# Varying an antibody Fv at its interface with OhrB

The target is organic hydroperoxide resistance protein OhrB: MTEKLLFTGKTHNTGGRNGGTKSSDGMLELKLAQPHPAAENLFGAAWSACYIGAIEVAAAQRKIKLPAGLAVDTEIDLNVNDGSYFLRARLNVSLPELDRDVAHELIHAAHAICPYSKATHGNIDVETNLV

The starting antibody Fv is: VH: QVQLVQSGAEVKKPGSSVKVSCKASGGTFSLHIISWVRQAPGQGLEYLGEVLAIWNLLNYNKKFKGRVTITADKSTSTAYMELSSLRSEDTAVYYCARDDNLFSDDYGSFAYWGQGTMVTVSS VL: DVVMTQSPLSLPVTLGQPASISCRSSQSLVNQKGNNRLNWFQQRPGQSPRRLIYKASTRASGVPDRFSGSGSGTDFTLKISRVEAEDVGVYYCMQDYKLQPTFGQGTKLEIK

Structure prediction before any mutation:
Amino acid sequence: MTEKLLFTGKTHNTGGRNGGTKSSDGMLELKLAQPHPAAENLFGAAWSACYIGAIEVAAAQRKIKLPAGLAVDTEIDLNVNDGSYFLRARLNVSLPELDRDVAHELIHAAHAICPYSKATHGNIDVETNLV
Amino acid sequence: QVQLVQSGAEVKKPGSSVKVSCKASGGTFSLHIISWVRQAPGQGLEYLGEVLAIWNLLNYNKKFKGRVTITADKSTSTAYMELSSLRSEDTAVYYCARDDNLFSDDYGSFAYWGQGTMVTVSS
Amino acid sequence: DVVMTQSPLSLPVTLGQPASISCRSSQSLVNQKGNNRLNWFQQRPGQSPRRLIYKASTRASGVPDRFSGSGSGTDFTLKISRVEAEDVGVYYCMQDYKLQPTFGQGTKLEIK
Repeated sequence: MTEKLLFTGKTHNTGGRNGGTKSSDGMLELKLAQPHPAAENLFGAAWSACYIGAIEVAAAQRKIKLPAGLAVDTEIDLNVNDGSYFLRARLNVSLPELDRDVAHELIHAAHAICPYSKATHGNIDVETNLV
Repeated sequence: QVQLVQSGAEVKKPGSSVKVSCKASGGTFSLHIISWVRQAPGQGLEYLGEVLAIWNLLNYNKKFKGRVTITADKSTSTAYMELSSLRSEDTAVYYCARDDNLFSDDYGSFAYWGQGTMVTVSS
Repeated sequence: DVVMTQSPLSLPVTLGQPASISCRSSQSLVNQKGNNRLNWFQQRPGQSPRRLIYKASTRASGVPDRFSGSGSGTDFTLKISRVEAEDVGVYYCMQDYKLQPTFGQGTKLEIK
């Protein structure tokens, strides 16, 4: 078994009113002011980008044409129960006009491909919706 | 060997909710789509929605979205369908059905059906 | 929504004779894999539906070979080569091509 490192993302992060995040490659720079669901938004954005890529990989492997309106709208909930914080997620996947059996197959395959889906699986409640 | 066993008949008042269970055996529960279908007395079949438990992947008939909630409990191999704000026209037999394995070359929908759950909505 | 239209809605048949039920969809049911996403179900009086045919022509396990399905695109047919008493019931076609599966109105098969 041969493991290969593909990418390393590096960010510098600061807190407080003027806090933010900057990536070392200059491609990401955001303010993370509080109160704001900034962390949840970033987690959802990263997951959605990964998940869309996973759908594209799964479709290519199967010679399936993806619809023009492919999109993922992610909702990340921050919850607390007895002082313990945890996340829940909803991935709302748009695959307009795609065949039902093909859509289910791609969603399943994408969750198996996407590193973020694998990282969260079995640890938080994740709902996936075909919209 | 696949079996879907549903909860018993229910009599409900208008405005209330009902939750029907569907316990599956024979196969890997989380890897098969479980769908819900109803049949009003003397009428045809109507799809309500579905769940694929491994990803909690949901799809709903838009006619019922907002009133139908479908869930799955992998630990008990049981799917649930809850219909809220009940009206007399919701009186029907409610069925669960399970698909074939999604990745099979021989995949088909609604391969196995539960025995049905009669839900009666009356004043 | 895909509209599924069955014909006839009532089908009286003499025991031992063939029966044929038509199902038409408002759009093609051929998916990107080349499969016709059309299914046939049988519902005997007082019972749950039972899958007979899927992918238009594939017989489900345990279904007698007197049942056959044919057709492609928008026009589909269920045939029973020799009707038996146990075949009494309502037959439904269903498409699972679109995200929302839809059923035909049903065809009630009766023995004359």

The site centres on an OhrB helix carrying Arg100, Asp101, His104, Glu105 and His108, with an acidic loop just before it and a neighbouring strand from Val126 to Leu130. The heavy chain (HC) meets the helix and strand, while the light chain (LC) mainly covers the loop and the start of the helix.

Antibody residues carry the prefix HC or LC and are numbered sequentially along each chain; unprefixed residues belong to the target. All structures and binding effects here are computed predictions, not laboratory measurements.

## The heavy chain along the helix and strand

Round 1 combines HC Trp55Tyr and HC Leu57His in CDR-H2. The tryptophan lies against target His108, His111, Ala112 and His121 and hydrogen-bonds to His108, while the leucine touches Ile107, Thr128 and Leu130. Together the substitutions are predicted to weaken binding greatly, so the start remains the running best. The variant cannot be placed reliably on the target. A smaller ring and a polar group in a greasy spot could each be costly, but their effects cannot be separated.

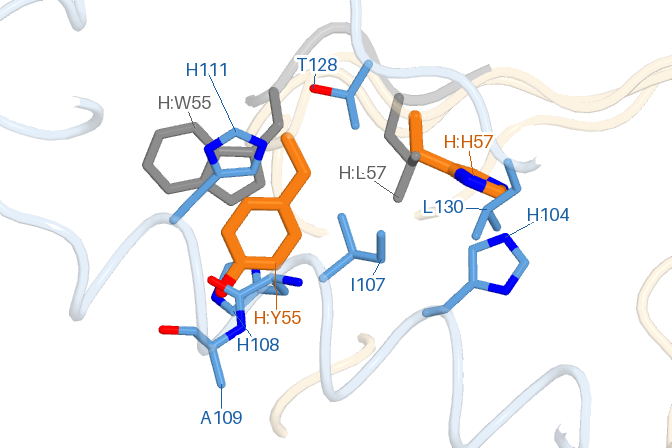
HC Trp55Tyr and HC Leu57His are overlaid on the earlier pose near Ile107, His108, His111 and Leu130, with old side chains gray, new ones orange and target residues blue. Each close-up shows one of several predicted models, with close polar atoms joined by dashes; only those that persist from model to model count as bonds in the text.

Round 2 pairs HC Leu58Ile with HC Leu102Phe. In CDR-H2, HC Leu58 rests on target Glu127 and forms backbone hydrogen bonds with Thr128 and Leu130. In CDR-H3, HC Leu102 touches His104 and Glu105. Predicted binding weakens sharply, and the pair is dropped. With no dependable model of the complex, this round alone cannot assign blame.

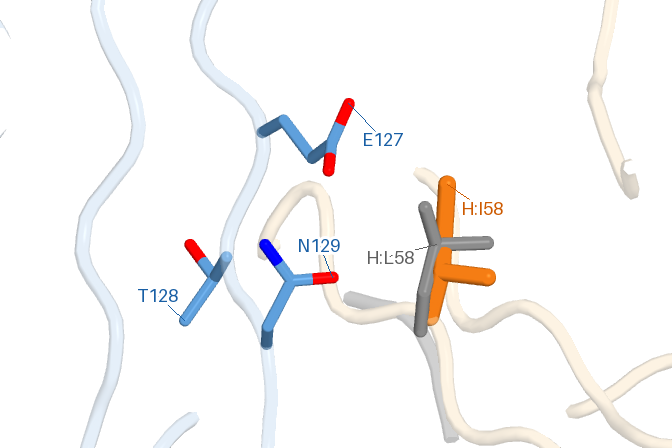
HC Leu58Ile is superimposed on the earlier pose beside target Glu127, Thr128 and Asn129.

In round 3, HC Phe103Tyr adds a hydroxyl to a CDR-H3 ring that leans on target Glu105 and His108. This is predicted to weaken binding severely and is not kept. No trustworthy pose emerges, but one possibility is that the hydroxyl finds neither room nor a hydrogen-bond partner against the helix.

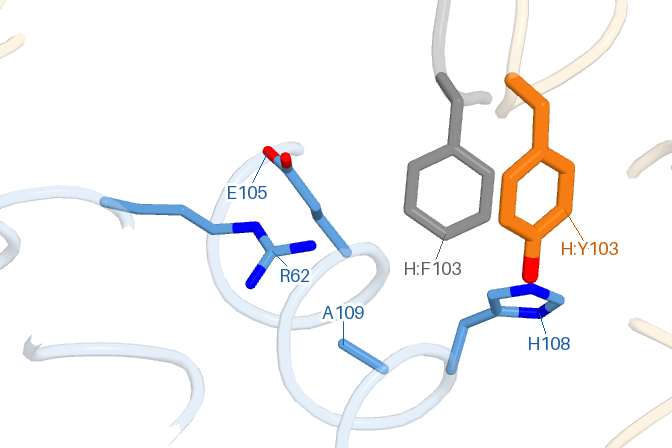
HC Phe103Tyr is laid onto the earlier pose near target Arg62, Glu105, His108 and Ala109.

Round 4 tries HC Ile54Thr, at a CDR-H2 residue that touches target His108. Predicted binding is essentially unchanged, and the isoleucine stays. Threonine still touches His108, HC Leu52 joins it there and HC Leu57 reaches His104, but HC Trp55 loses its hydrogen bond to His108. The gains and the loss may roughly cancel.

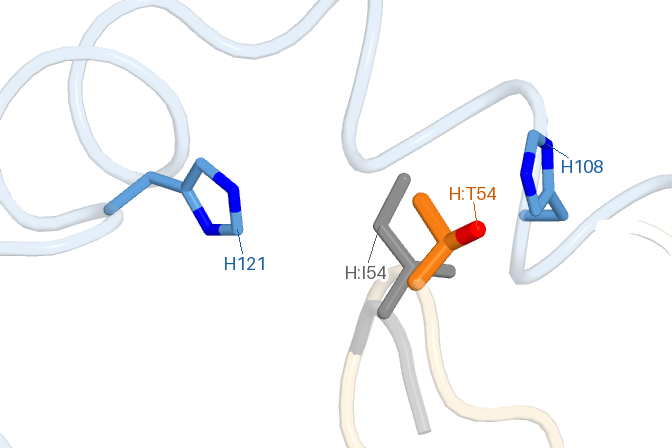
HC Ile54Thr is shown with target His108 and His121.

Round 5 makes HC Asn56Met. The asparagine sits against target Glu127, and its backbone pairs with that of Thr128. The model predicts much weaker binding, so the substitution is set aside. The variant's placement is uncertain. Methionine can form the same backbone bond, which suggests that the short, polar side chain matters, perhaps by shaping the turn of the loop.

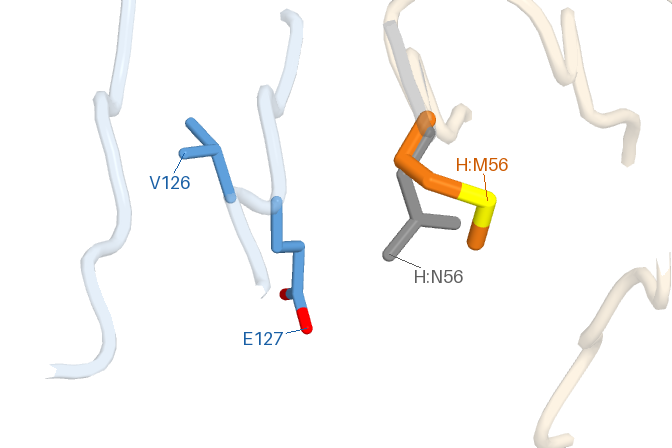
HC Asn56Met is overlaid on the earlier pose next to target Val126 and Glu127.

## The strand edge and the surroundings of Arg100

Round 6 joins HC Leu57Ile to LC Pro101Arg. The leucine contacts target Ile107, Thr128 and Leu130, and the proline, in CDR-L3, lies against Arg100. The pair is predicted to leave binding about the same and is not carried forward.

Isoleucine keeps the leucine's contacts and adds His108, while the new arginine puts a positive charge beside target Arg100. Hydrogen bonds shift too: HC Asn59 and LC Lys98 gain them, whereas HC Trp55 and HC Ser109 lose them. Better packing may be offsetting charge repulsion, since a neutral pair need not consist of neutral substitutions.

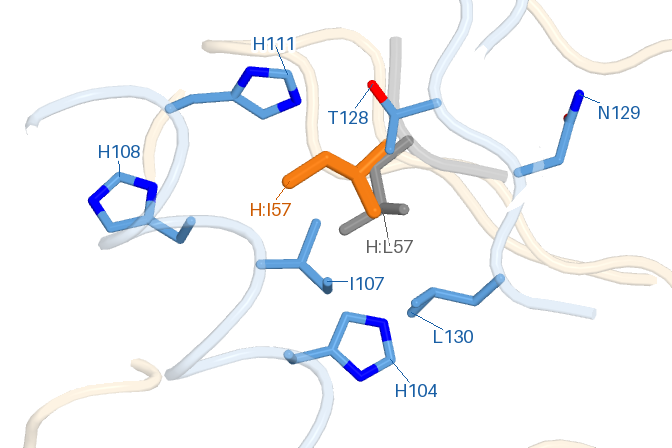
HC Leu57Ile appears among target Ile107, His108, Thr128 and Leu130.

Round 7 takes HC Leu58Ile alone, changing the side chain that rests on target Glu127. It is predicted to weaken binding greatly, and the start still stands. This substitution is therefore enough to account for round 2, leaving the effect of HC Leu102Phe unknown. There is no reliable pose to inspect, but branching next to the backbone may spoil the fit against the strand.

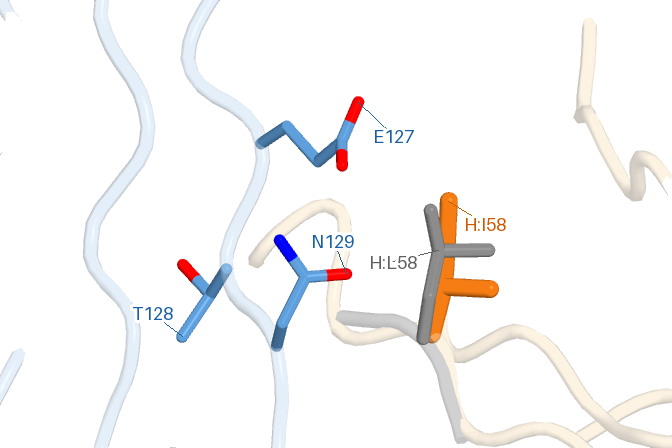
HC Leu58Ile is laid onto the earlier pose along target Glu127 to Asn129.

Round 8 introduces LC Tyr97His in CDR-L3. The tyrosine presses against target Asp99 and hydrogen-bonds to it, while its backbone bonds to that of Arg100. The substitution is predicted to strengthen binding, and this variant becomes the running best.

Histidine gives up the hydrogen bond to target Asp99 but keeps the other contacts. Target Arg100 gains a salt bridge with HC Asp99 and a hydrogen bond with HC Tyr107, while losing its links to HC Ser109 and LC Leu99. The benefit may thus be indirect, with the smaller polar ring letting Arg100 settle among better partners.

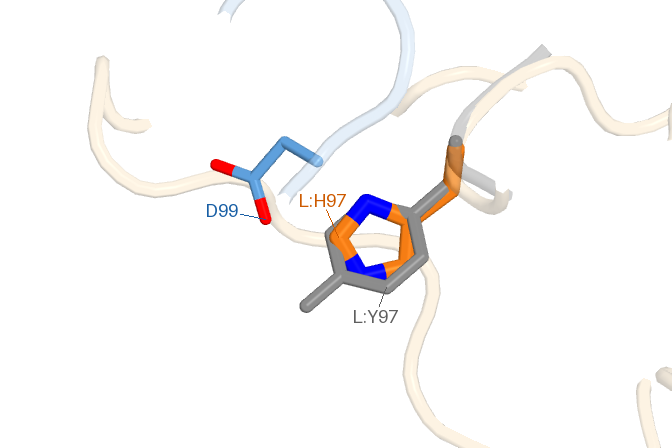
LC Tyr97His is shown beside target Asp99.

Round 9 changes the same position with LC His97Leu, replacing the ring that lies on target Asp99. Binding is predicted to weaken, so histidine is retained. Leucine preserves the local contacts and HC Ser109 regains its bond to Arg100. However, LC Lys98 loses its salt bridge and hydrogen bond to Glu97, and LC Gln32 its bond to the Lys65 backbone. A purely nonpolar side chain seems to suit this acidic loop less well.

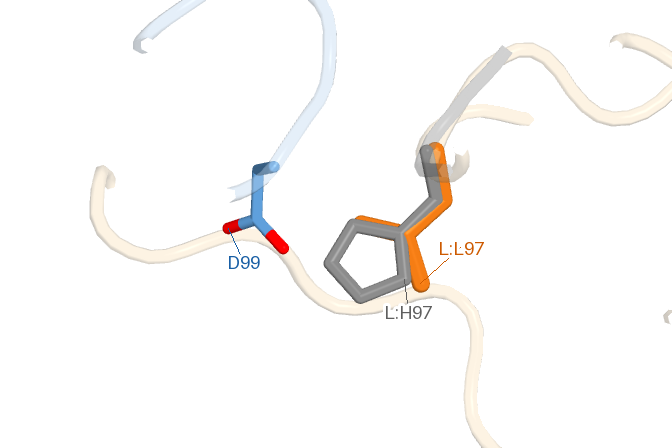
LC His97Leu is drawn with target Asp99.

## Contacts of CDR-H2 and the light-chain loops

Round 10 tests HC Leu58Met, putting a flexible, unbranched chain where leucine meets target Glu127. Predicted binding is far weaker, and the running best is unchanged. The model settles on no clear arrangement, but hydrophobicity alone appears insufficient here.

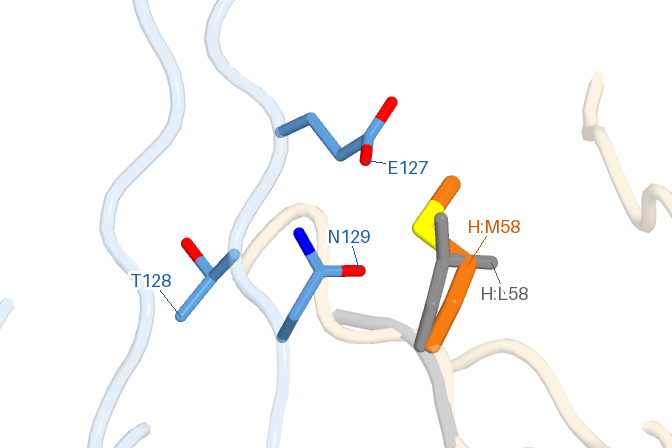
HC Leu58Met is superimposed on the earlier pose by target Glu127, Thr128 and Asn129.

Round 11 moves to CDR-L1 with LC Asn31Pro. The asparagine touches target Asp99 and hydrogen-bonds to Asp101. The substitution is predicted to weaken binding and is discarded. Proline makes no consistent contact with the target, and the Fv docks differently. A likely reason is that proline cannot donate a hydrogen bond and also constrains the loop's backbone.

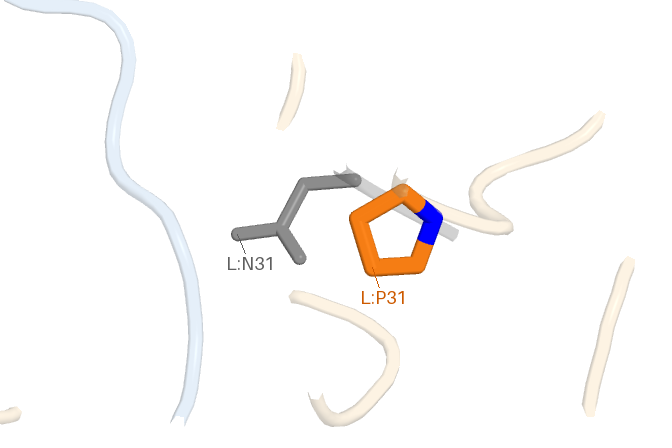
LC Asn31Pro is shown with the old binder laid onto the new pose, with no target residue near enough to draw.

In round 12, HC Leu58Trp places a large aromatic ring at the position facing target Glu127. A steep loss of binding is predicted, so leucine remains. The ring may be too bulky to lie along the strand, though the complex is too uncertain to confirm this.

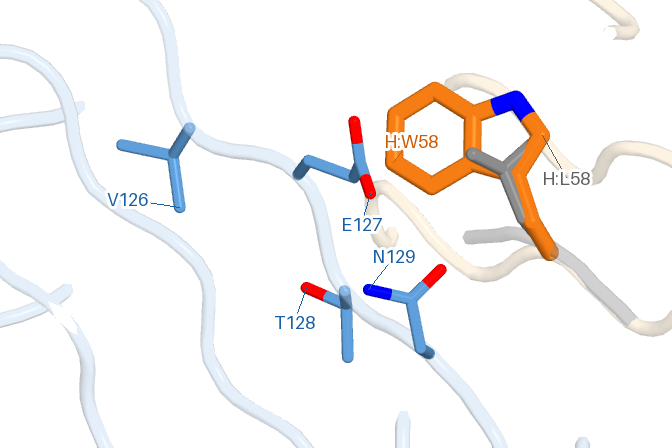
HC Leu58Trp is overlaid on the earlier pose along target Val126 to Asn129.

Round 13 applies HC Leu57Ile by itself. In the running best, this leucine touches target His104, Ile107, Thr128 and Leu130. Predicted binding strengthens, and the substitution joins LC Tyr97His in the running best.

Isoleucine contacts Ile107, His108 and Leu130. HC Trp55 loses its hydrogen bond to His108 but reaches Ser117, HC Asn56 bonds to the Val126 backbone, and LC Leu99 touches Val131. The new branching probably seats CDR-H2 better between helix and strand. This fits the idea that LC Pro101Arg masks a gain in round 6, although the backgrounds also differ at LC position 97.

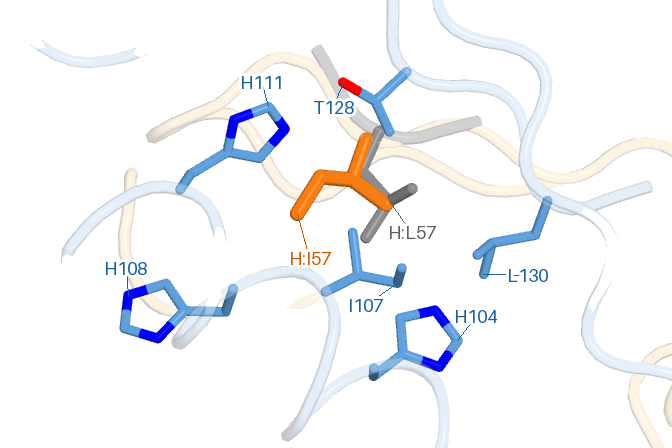
HC Leu57Ile is drawn amid target His104, Ile107, His108 and Leu130.

Round 14 makes HC Leu58Asn, exchanging the leucine on target Glu127 for a polar residue of similar shape. It is predicted to weaken binding greatly and is not adopted. The backbone hydrogen bonds to Thr128 and Leu130 survive, but the packing against Glu127 disappears, as does the contact between LC Leu99 and Val131. Backbone pairing apparently needs the support of a well-fitted nonpolar side chain.

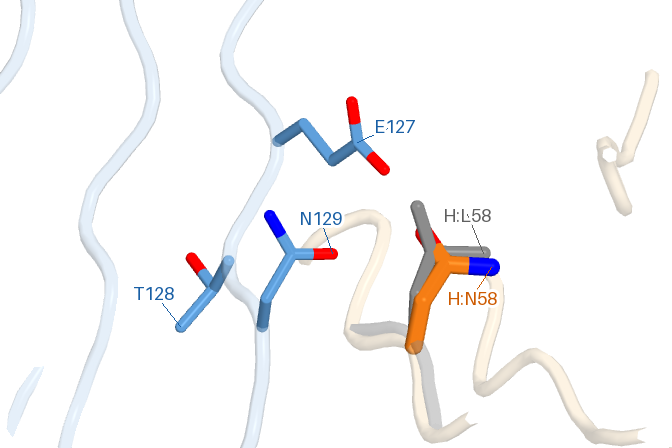
HC Leu58Asn appears beside target Glu127, Thr128 and Asn129.

Round 15 combines HC Ile54Ser with LC Pro101Leu. The isoleucine now only grazes target His108 and His121, and the proline rests against Arg100. The pair is predicted to strengthen binding greatly, giving a new running best.

Serine hydrogen-bonds to His108, and HC Leu52 closes against that ring. The new leucine keeps the contact with Arg100, which gains a salt bridge to LC Asp96. LC Leu99 also returns to Arg100 and leaves Val131. A small hydroxyl-bearing residue may suit His108, and an uncharged neighbour may help enclose Arg100, but neither substitution is tested alone, so the credit belongs to the pair.

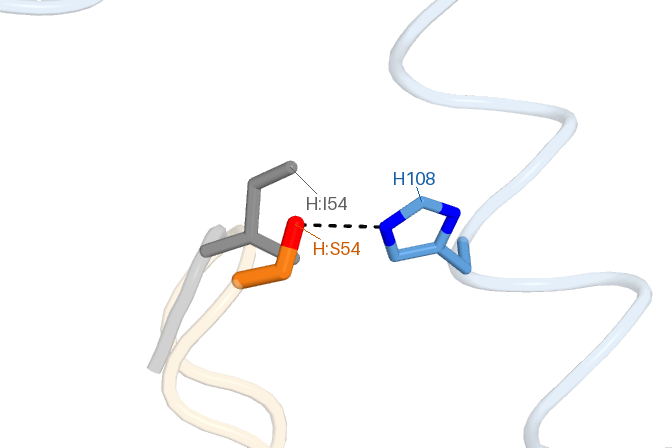
HC Ile54Ser is shown next to target His108.

## The interface as a whole

The best design overall carries HC Ile54Ser, HC Leu57Ile, LC Tyr97His and LC Pro101Leu. Its interface is modelled with confidence, and it is predicted to bind far more strongly than the start.

Its sequence is: VH: QVQLVQSGAEVKKPGSSVKVSCKASGGTFSLHIISWVRQAPGQGLEYLGEVLASWNILNYNKKFKGRVTITADKSTSTAYMELSSLRSEDTAVYYCARDDNLFSDDYGSFAYWGQGTMVTVSS VL: DVVMTQSPLSLPVTLGQPASISCRSSQSLVNQKGNNRLNWFQQRPGQSPRRLIYKASTRASGVPDRFSGSGSGTDFTLKISRVEAEDVGVYYCMQDHKLQLTFGQGTKLEIK

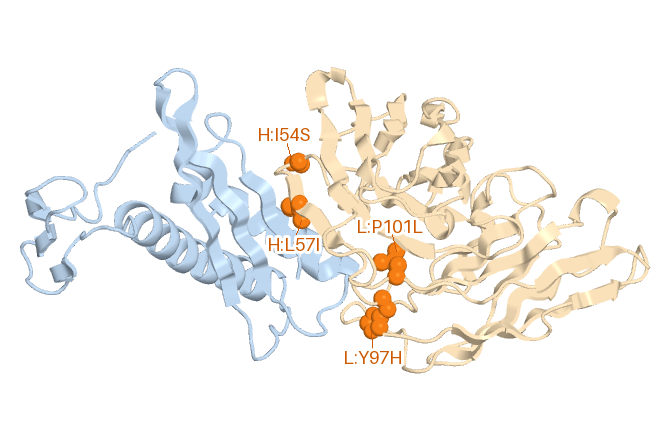
The whole final complex shows the target in pale blue, the binder in pale orange and the side chains that differ from the start as orange spheres.

Along the target strand, the predictions favor backbone pairing through HC Asn56 and HC Leu58. Methionine fares poorly at the former, as do isoleucine, methionine, tryptophan and asparagine at the latter. Against the helix, they favor a branched hydrophobic residue, HC Ile57, with the aromatic rings of HC Trp55 and HC Phe103 around His108. The small, polar HC Ser54 fits there too, at least alongside LC Leu101.

Around target Arg100, the predictions favor acidic partners (HC Glu50, HC Asp99 and LC Asp96), nonpolar packing from LC Leu99 and LC Leu101, and a compact polar ring at LC His97. The target's nearby acidic residues are matched by LC Asn31, LC Lys33 and LC Lys98. The modelled results argue against a hydroxyl on HC Phe103, proline in place of LC Asn31, the pairing of HC Trp55Tyr with HC Leu57His and, more tentatively, a positive charge beside Arg100.